User: The target is a BLUF domain-containing protein: MMFLGLTYISHSKRKLTEDMRMQLMRECQVRNAHNDVSGLLLYQEGYFLQYIEGQPDMIRMVFQRIMQDTRHENVELISEEVLMQRRFPLWTMFFRDYDFVYPHIRQDYAELTSLAKVIEALENEPNLQKTMFDFLKNTHDQDS

The starting binder is a nanobody: EVQLVESGGGLVQAGGSLRLSCVASGIVSHLFFMAWYRQPPGNERDWVATILGTFIDYADSVKGRFTVSRDNAKNTLYLQMNSLEPEDTATYYCWDFIIKIWGQGTLVTVSS

Structure prediction before any mutation:
Amino acid sequence: MMFLGLTYISHSKRKLTEDMRMQLMRECQVRNAHNDVSGLLLYQEGYFLQYIEGQPDMIRMVFQRIMQDTRHENVELISEEVLMQRRFPLWTMFFRDYDFVYPHIRQDYAELTSLAKVIEALENEPNLQKTMFDFLKNTHDQDS
Amino acid sequence: EVQLVESGGGLVQAGGSLRLSCVASGIVSHLFFMAWYRQPPGNERDWVATILGTFIDYADSVKGRFTVSRDNAKNTLYLQMNSLEPEDTATYYCWDFIIKIWGQGTLVTVSS
């Protein structure tokens, strides 16, 4: 069985509040669960980096819906890859919001075990690492 | 429980050097995606450097003077600070981007 993985960057049409970002995250999780999609989503300074993977027809359909979503603009496809297996099979959406930083966030054991699996997957994906690194560097340098 | 603990701060003369350590404990930390930040007295935290896998980037103000390295066998992230200036005076923190935790900080004071 073959899977399709897509990585893209987009810009939110307006500055999102923390509540709006959490609502968007929940909507993405529901959509991904419904379509048997897994992936990750990073947010910083009004920009999204999203990676999605799943059955090719479902991934193409989900990406077309993303392209039509009025909350996003300037969608740029970074990569399209055929995969023999999923990179993040246990995650309908791994989400990280980097506009919000508090000291000393405590984590429970089950969450920490799940995060270790994300780290292990990322360690084996140098192209995705580079894309994440560049995304966070470039959006961190943005003014307003 | 996962913790990040910084150490190695202290008082140093301008032009001197210090090596900070950030030791990670807990099941999850591979120090894969980390950063150093610093908070000067009375100011907000400023970004210093980021490491993601093998990719490293530095703030312009520290390029050429500061070096980040990682020792996975010791679960330790390092910040080597050379040619220190009084404006480098700050509490230095490490940050884990995946777990989203801060360390407690270590104070560096650079006297003129």

Where does it sit?

Reply: On a largely helical surface, including hydrophobic target residues Leu115, Ile119 and Phe133, with Arg96 on a strand. Numbering is sequential along each chain, not by an antibody scheme. All structures and binding effects here are computed, not measured, and may be mistaken.

User: The first mutant carries p.Phe33Val in CDR1, plus p.Phe55Ser and p.Ile56Val in CDR2. Binder Phe33 touches target Met132 and Leu136, Phe55 meets Gln129, Lys130 and Phe133, and Ile56 grazes Phe133. What happens?

Reply: Predicted affinity falls, and no reliable pose emerges. Removing two rings probably costs hydrophobic contact. The start remains the incumbent, the best design so far.

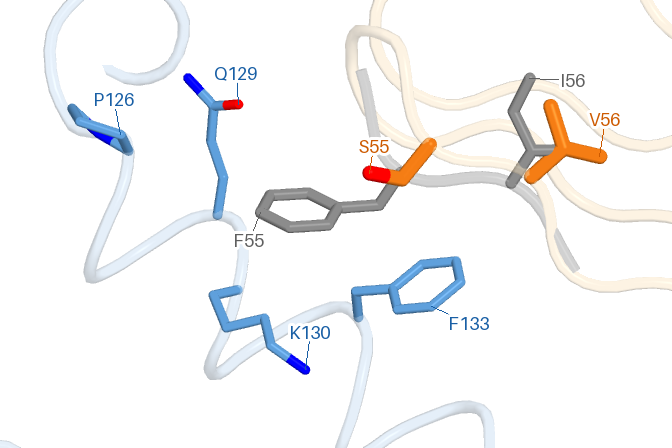
Edits p.Phe55Ser and p.Ile56Val near target Gln129, Lys130 and Phe133, with old side chains gray, new ones orange and target residues blue. Each close-up shows one of several predicted models, with close polar atoms joined by dashes; the discussion ignores those that don't recur across predictions.

User: What about p.Leu52Phe in CDR2, with p.Phe97Glu and p.Lys100Tyr in CDR3? On the target, Leu52 touches Gln129, Met132 and Phe133, Phe97 touches Tyr98, and Lys100 touches Arg96.

Reply: This comes out ahead in the prediction and becomes the incumbent. Phe52 keeps the same partners, Glu97 brushes target Arg96, and Tyr100 rests on target Tyr102. Fuller packing and less positive charge beside Arg96 may both help.

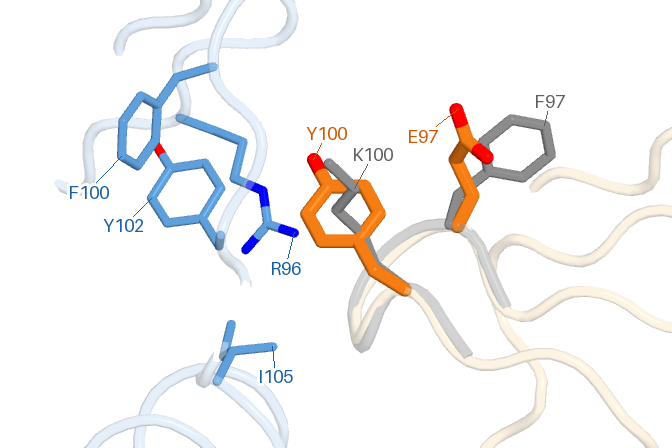
Edits p.Lys100Tyr and p.Phe97Glu near target Arg96 and Tyr102.

User: And p.His30Asn, p.Phe55Leu and p.Ile98Leu? His30 in CDR1 contacts target Ile119 and hydrogen-bonds to Glu123, Phe55 covers target Phe133, and Ile98 meets target Arg96, Leu115 and Ile119.

Reply: Predicted affinity falls sharply. Without a dependable pose, contacts cannot explain why.

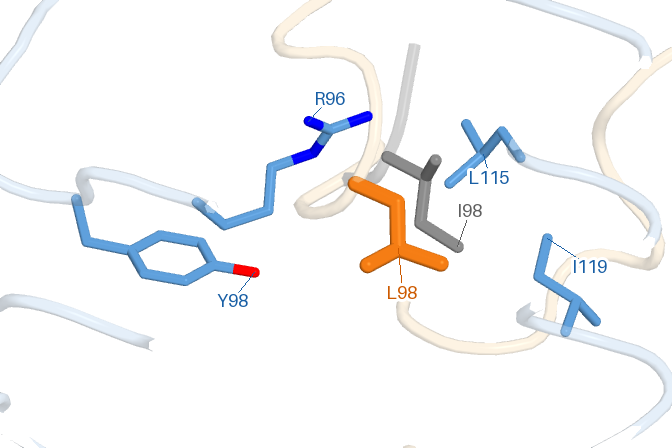
Edit p.Ile98Leu near target Arg96, Leu115 and Ile119.

User: Binder Val28 in CDR1 only grazes target Ala116. What does p.Val28Phe do?

Reply: Predicted affinity rises, so the edit is kept. The ring reaches target Tyr109, Leu112 and Thr113, probably covering surface that valine is too short for. That seems to outweigh losing binder His30's hydrogen bond.

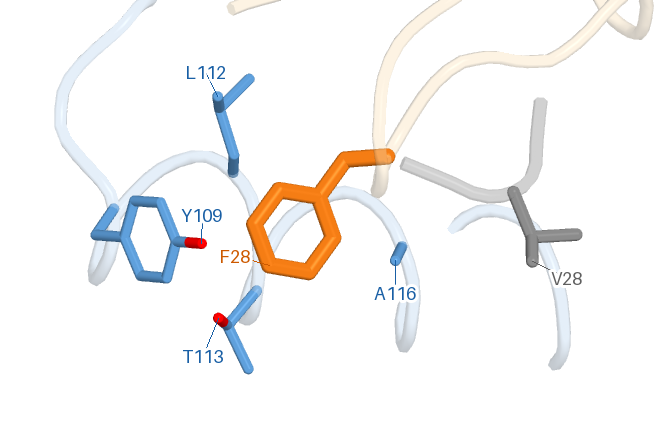
Edit p.Val28Phe near target Tyr109, Leu112 and Thr113.

User: How about p.Phe55Ile alone, where the ring lies on target Gln129, Lys130 and Phe133?

Reply: Predicted affinity is essentially unchanged, and the incumbent stays. Isoleucine touches the same residues, suggesting a ring is unnecessary here.

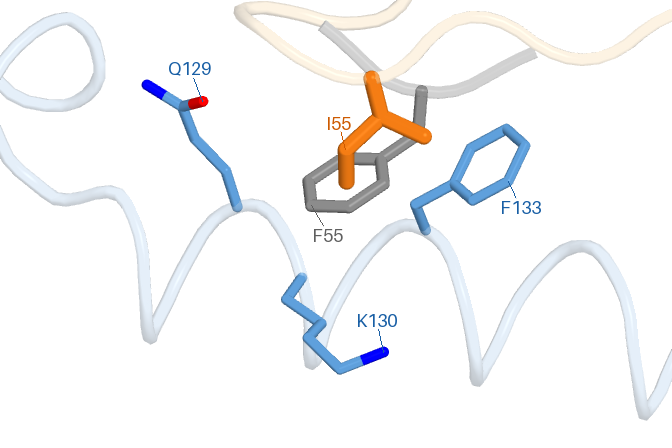
Edit p.Phe55Ile near target Gln129, Lys130 and Phe133.

User: And p.Phe52Ile? That ring touches target Gln129, Met132 and Phe133.

Reply: It comes out behind in the prediction. Isoleucine loses Gln129, so it probably fills this space less well.

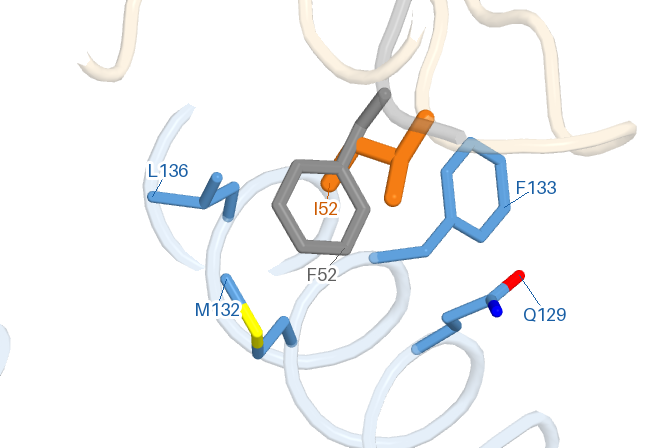
Edit p.Phe52Ile near target Gln129, Met132 and Phe133.

User: Take p.Phe32Trp, p.Thr50Tyr and p.Thr54Ile. Phe32 in CDR1 sits against target Ile119, Leu122, Glu123 and Gln129. In CDR2, Thr50 has no stable partner and Thr54 skims target Gln129.

Reply: Predicted affinity falls steeply. Trp32 keeps those partners, Tyr50 reaches target His140, and Ile54's backbone bonds to target Gln129. The contacts don't explain the loss, though crowding is possible.

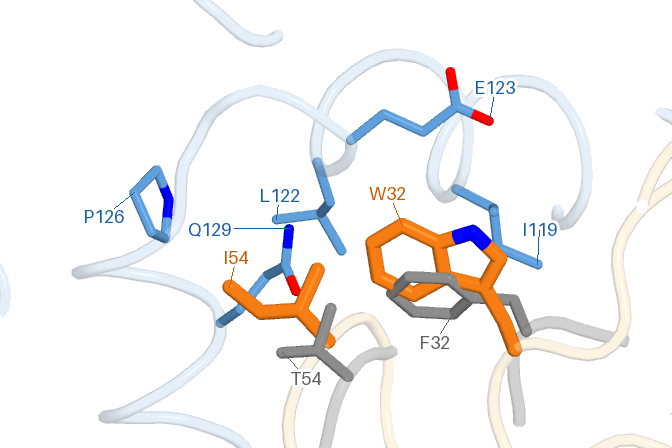
Edits p.Phe32Trp and p.Thr54Ile near target Ile119, Leu122 and Gln129.

User: What of p.His30Ser, p.Phe55Ile and p.Ile98Leu? His30 now touches target Ile119, Phe55 still covers target Phe133, and Ile98 meets target Leu115 and Ile119.

Reply: The mutant comes out ahead in the prediction and is the new incumbent. Ser30 hardly reaches the target, Ile55 keeps its partners, and Leu98 retains its packing with a backbone hydrogen bond to target Arg96. Binder Phe28 shifts toward target Leu115, and Tyr100 gains target Tyr102 and Ile105. The loops may seat better, but no single edit can be credited.

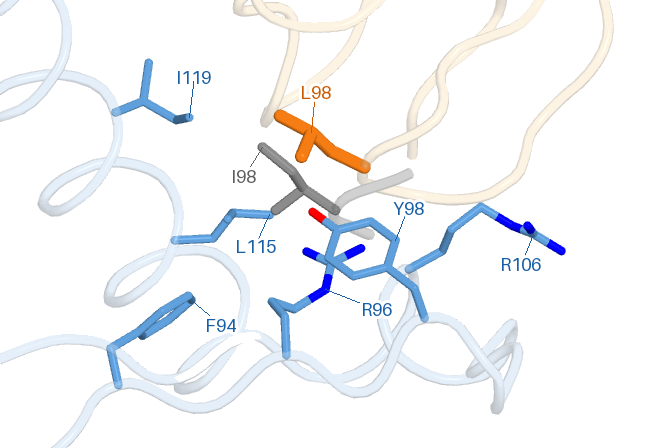
Edit p.Ile98Leu near target Arg96, Leu115 and Ile119.

User: Now p.Phe32Ile, p.Phe33Met and p.Tyr100Leu? Phe32 sits by target Ile119 and Leu122, and Phe33 on target Leu136. Tyr100 hydrogen-bonds to target Arg96 and Arg106 and lies against Val101, Tyr102 and Ile105.

Reply: Predicted affinity falls a long way. Ile32 loses target Ile119 and Gln129, Met33 moves to target Met132, and Leu100 still packs but lacks those hydrogen bonds. Giving up the rings probably loosens several patches.

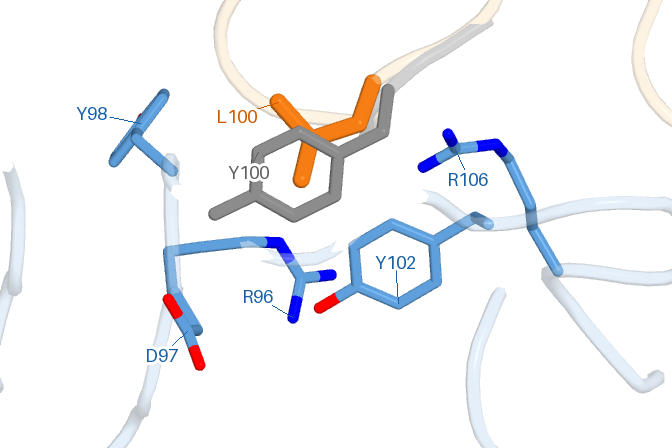
Edit p.Tyr100Leu near target Arg96, Tyr98 and Tyr102.

User: Consider p.Phe32Leu, p.Thr54Ser and p.Ile99Leu. Phe32 has the same neighbors, Thr54 hydrogen-bonds to target Gln129, and Ile99 in CDR3 contacts target Ile105 and Arg106.

Reply: The prediction puts it behind. The pose shifts, with Leu32 on target Ala116, Ile119 and Glu120 and Leu99 on target Gln107, while Ser54 keeps its bonds. Lost CDR3 backbone hydrogen bonds may be the cost.

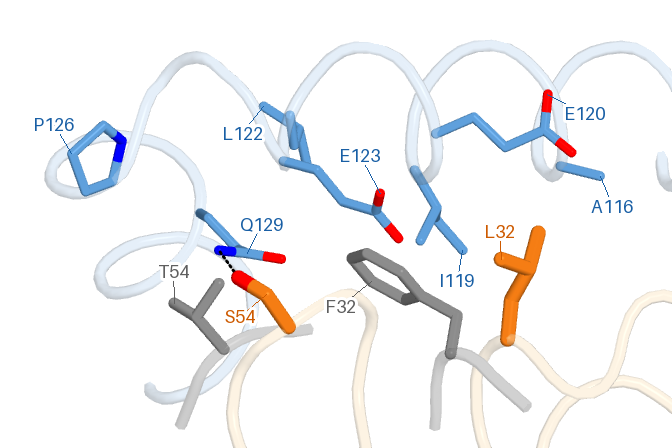
Edits p.Phe32Leu and p.Thr54Ser near target Ile119, Glu120 and Gln129.

User: Binder Asp57 in CDR2 touches target Phe133 and forms a salt bridge with Lys137. What about p.Asp57Asn?

Reply: Predicted affinity falls. Asparagine keeps the Phe133 contact but loses the salt bridge. With the shape so similar, charge is the likely reason.

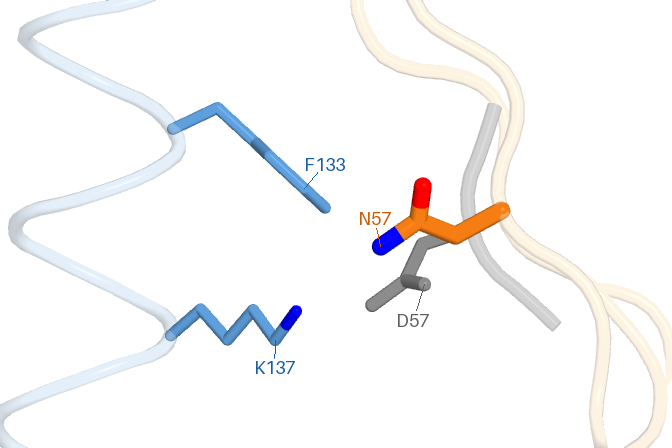
Edit p.Asp57Asn near target Phe133 and Lys137.

User: And p.Ile27Thr, p.Phe32Trp and p.Asp57Val? Ile27 in CDR1 touches target Tyr109 and Leu112, Phe32 sits by target Ile119 and Glu123, and Asp57 pairs with target Lys137.

Reply: This comes out behind in the prediction. Trp32 hydrogen-bonds to Glu123, but Thr27 loses Leu112 and Val57 cannot pair with Lys137. The missing charge probably contributes again.

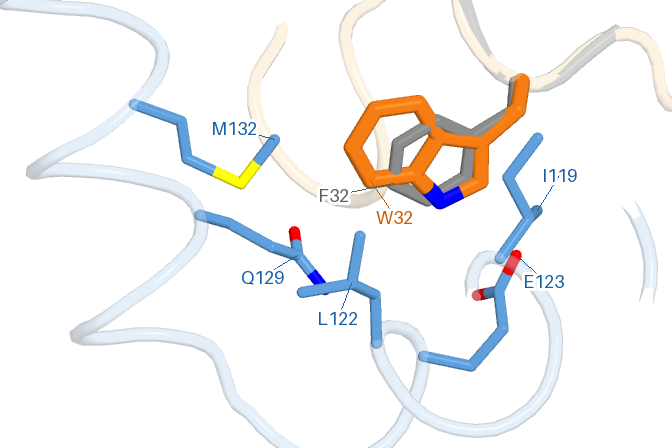
Edit p.Phe32Trp near target Ile119, Leu122 and Glu123.

User: What about p.Phe32Leu, p.Ile55Leu and p.Tyr100Arg? Their target neighbors include Leu122 for Phe32, Phe133 for Ile55, and Arg96 and Tyr102 for Tyr100.

Reply: Predicted affinity falls heavily, and the pose moves. Leu32 again slides toward target Ala116, Leu55 keeps its partners, and Arg100 bonds to target Tyr98's backbone. Losing tyrosine's packing is a plausible contributor.

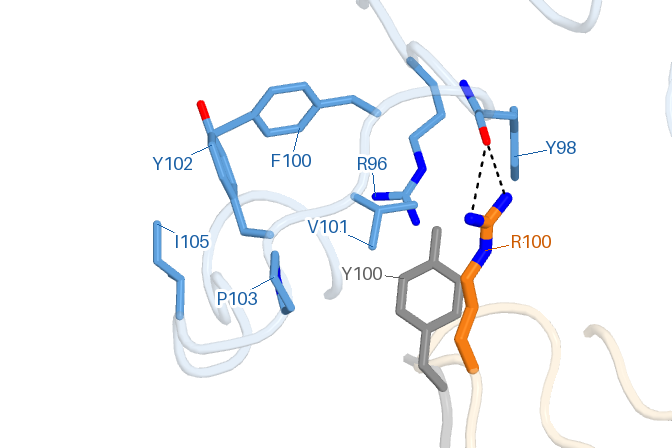
Edit p.Tyr100Arg near target Arg96, Tyr98 and Tyr102.

User: How do p.Phe28Leu, p.Phe33Gly and p.Phe52Tyr fare? On the target, Phe28 covers Leu112, Leu115 and Ala116, Phe33 meets Leu136, and Phe52 meets Gln129, Met132 and Phe133.

Reply: They come out far behind in the prediction, with no trustworthy pose. Glycine may leave a cavity and a hydroxyl may be hard to bury, but that is conjecture.

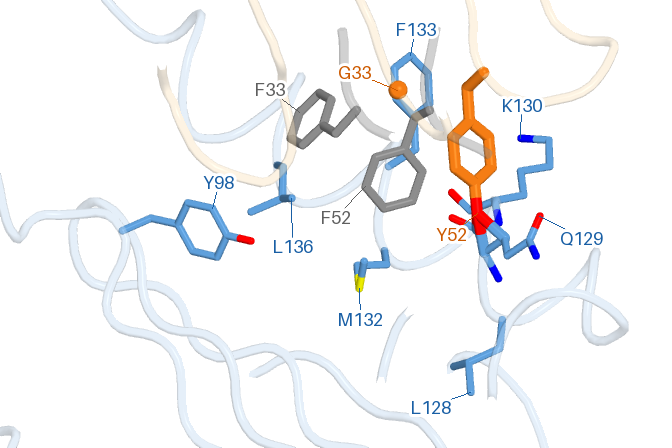
Edits p.Phe52Tyr and p.Phe33Gly near target Met132, Phe133 and Leu136.

User: And p.Phe28Tyr, p.Phe33Gln and p.Phe52Met, replacing those same rings on target Leu112, Leu136 and Phe133?

Reply: Predicted affinity falls substantially. Tyr28 touches target Leu112, Leu115 and Ile119, Gln33 bonds to target Tyr98, and Met52 trades target Gln129 for Leu136. More polar or flexible side chains may suit these greasy patches poorly.

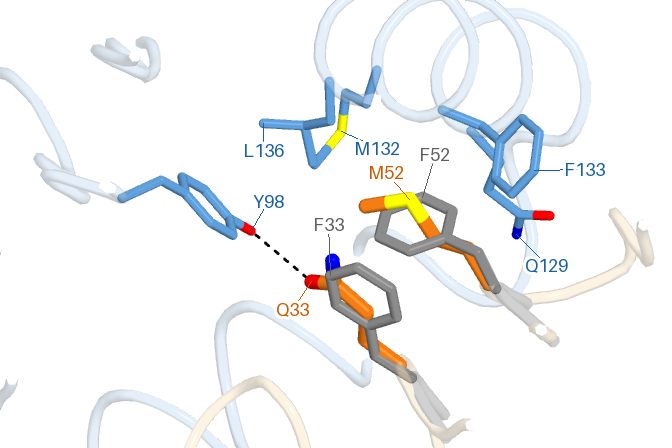
Edits p.Phe52Met and p.Phe33Gln near target Tyr98, Met132 and Leu136.

User: What about p.Phe33Tyr, p.Phe52Asn and p.Tyr100Trp, where the old rings rest on target Leu136, Phe133 and Tyr102 respectively?

Reply: The prediction leaves this far behind, without a credible pose. Polar asparagine seems ill-suited to the hydrophobic site, but the edits cannot be separated.

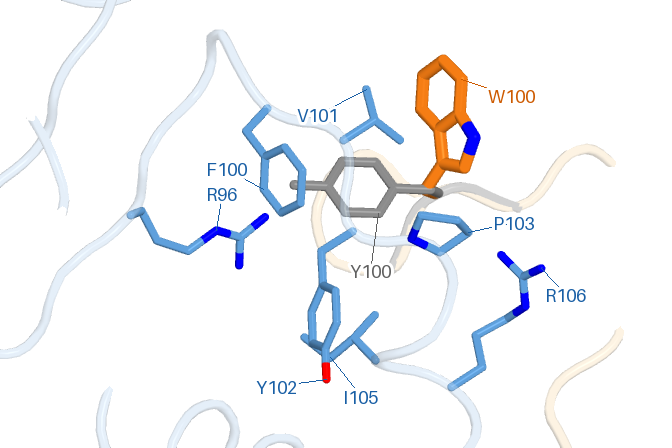
Edit p.Tyr100Trp near target Arg96, Tyr102 and Ile105.

User: What does p.Phe52Trp do alone, against target Gln129, Met132 and Phe133?

Reply: Predicted affinity falls markedly. Tryptophan adds target Leu136, but binder Phe33 loses that contact and binder Leu98 leaves target Leu115. The larger ring probably displaces its neighbors.

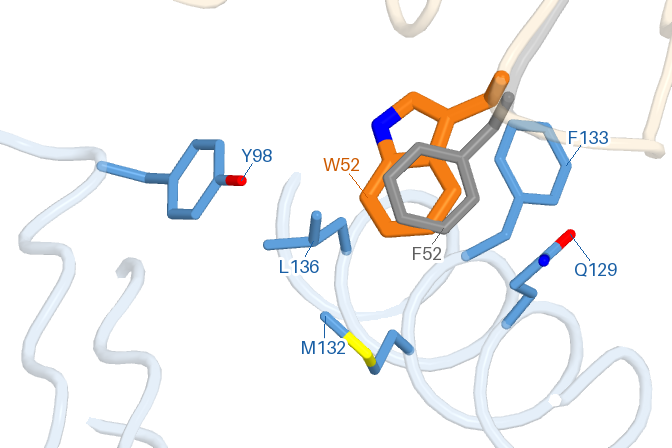
Edit p.Phe52Trp near target Met132, Phe133 and Leu136.

User: And p.Tyr100Arg alone, where tyrosine bonds to target Arg96 and Arg106 and packs against Val101, Tyr102 and Ile105?

Reply: It comes out far behind in the prediction. Arginine bonds to target Phe100's backbone but sits near positively charged Arg96, and binder Ile99 loses its hold. Repulsion and lost ring packing likely both matter.

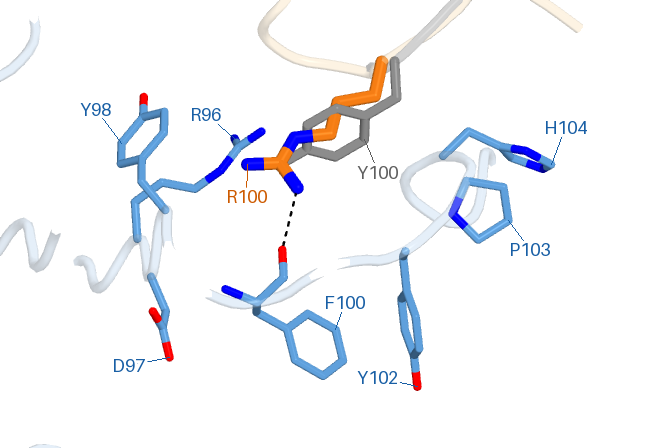
Edit p.Tyr100Arg near target Arg96, Phe100 and Tyr102.

User: Which design is best overall?

Reply: The incumbent, carrying p.Val28Phe, p.His30Ser, p.Leu52Phe, p.Phe55Ile, p.Phe97Glu, p.Ile98Leu and p.Lys100Tyr. Its predicted affinity is far above the start's, with a confidently modelled interface.

Its sequence is: EVQLVESGGGLVQAGGSLRLSCVASGIFSSLFFMAWYRQPPGNERDWVATIFGTIIDYADSVKGRFTVSRDNAKNTLYLQMNSLEPEDTATYYCWDELIYIWGQGTLVTVSS

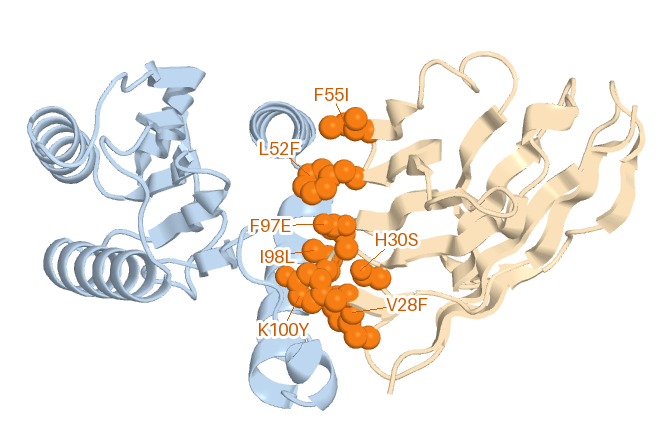
The final complex, with the target pale blue, the binder pale orange and changed side chains as orange spheres.

User: What does this target want from a binder?

Reply: The predictions favor hydrophobic side chains of the right size along its helices. That means phenylalanine at binder position 28, over target Leu112 and Leu115, and at 52, against target Met132 and Phe133. Binder Phe32, Phe33 and Leu98 also carry the interface, though they are changed only alongside other edits. Position 55 accepts isoleucine or phenylalanine.

They also favor binder Asp57 opposite target Lys137, and binder Tyr100, which combines ring packing with hydrogen bonds to target Arg96 and Arg106. Avoid isoleucine or tryptophan at 52, losing the charge at 57, arginine at 100, and replacing several interface rings at once.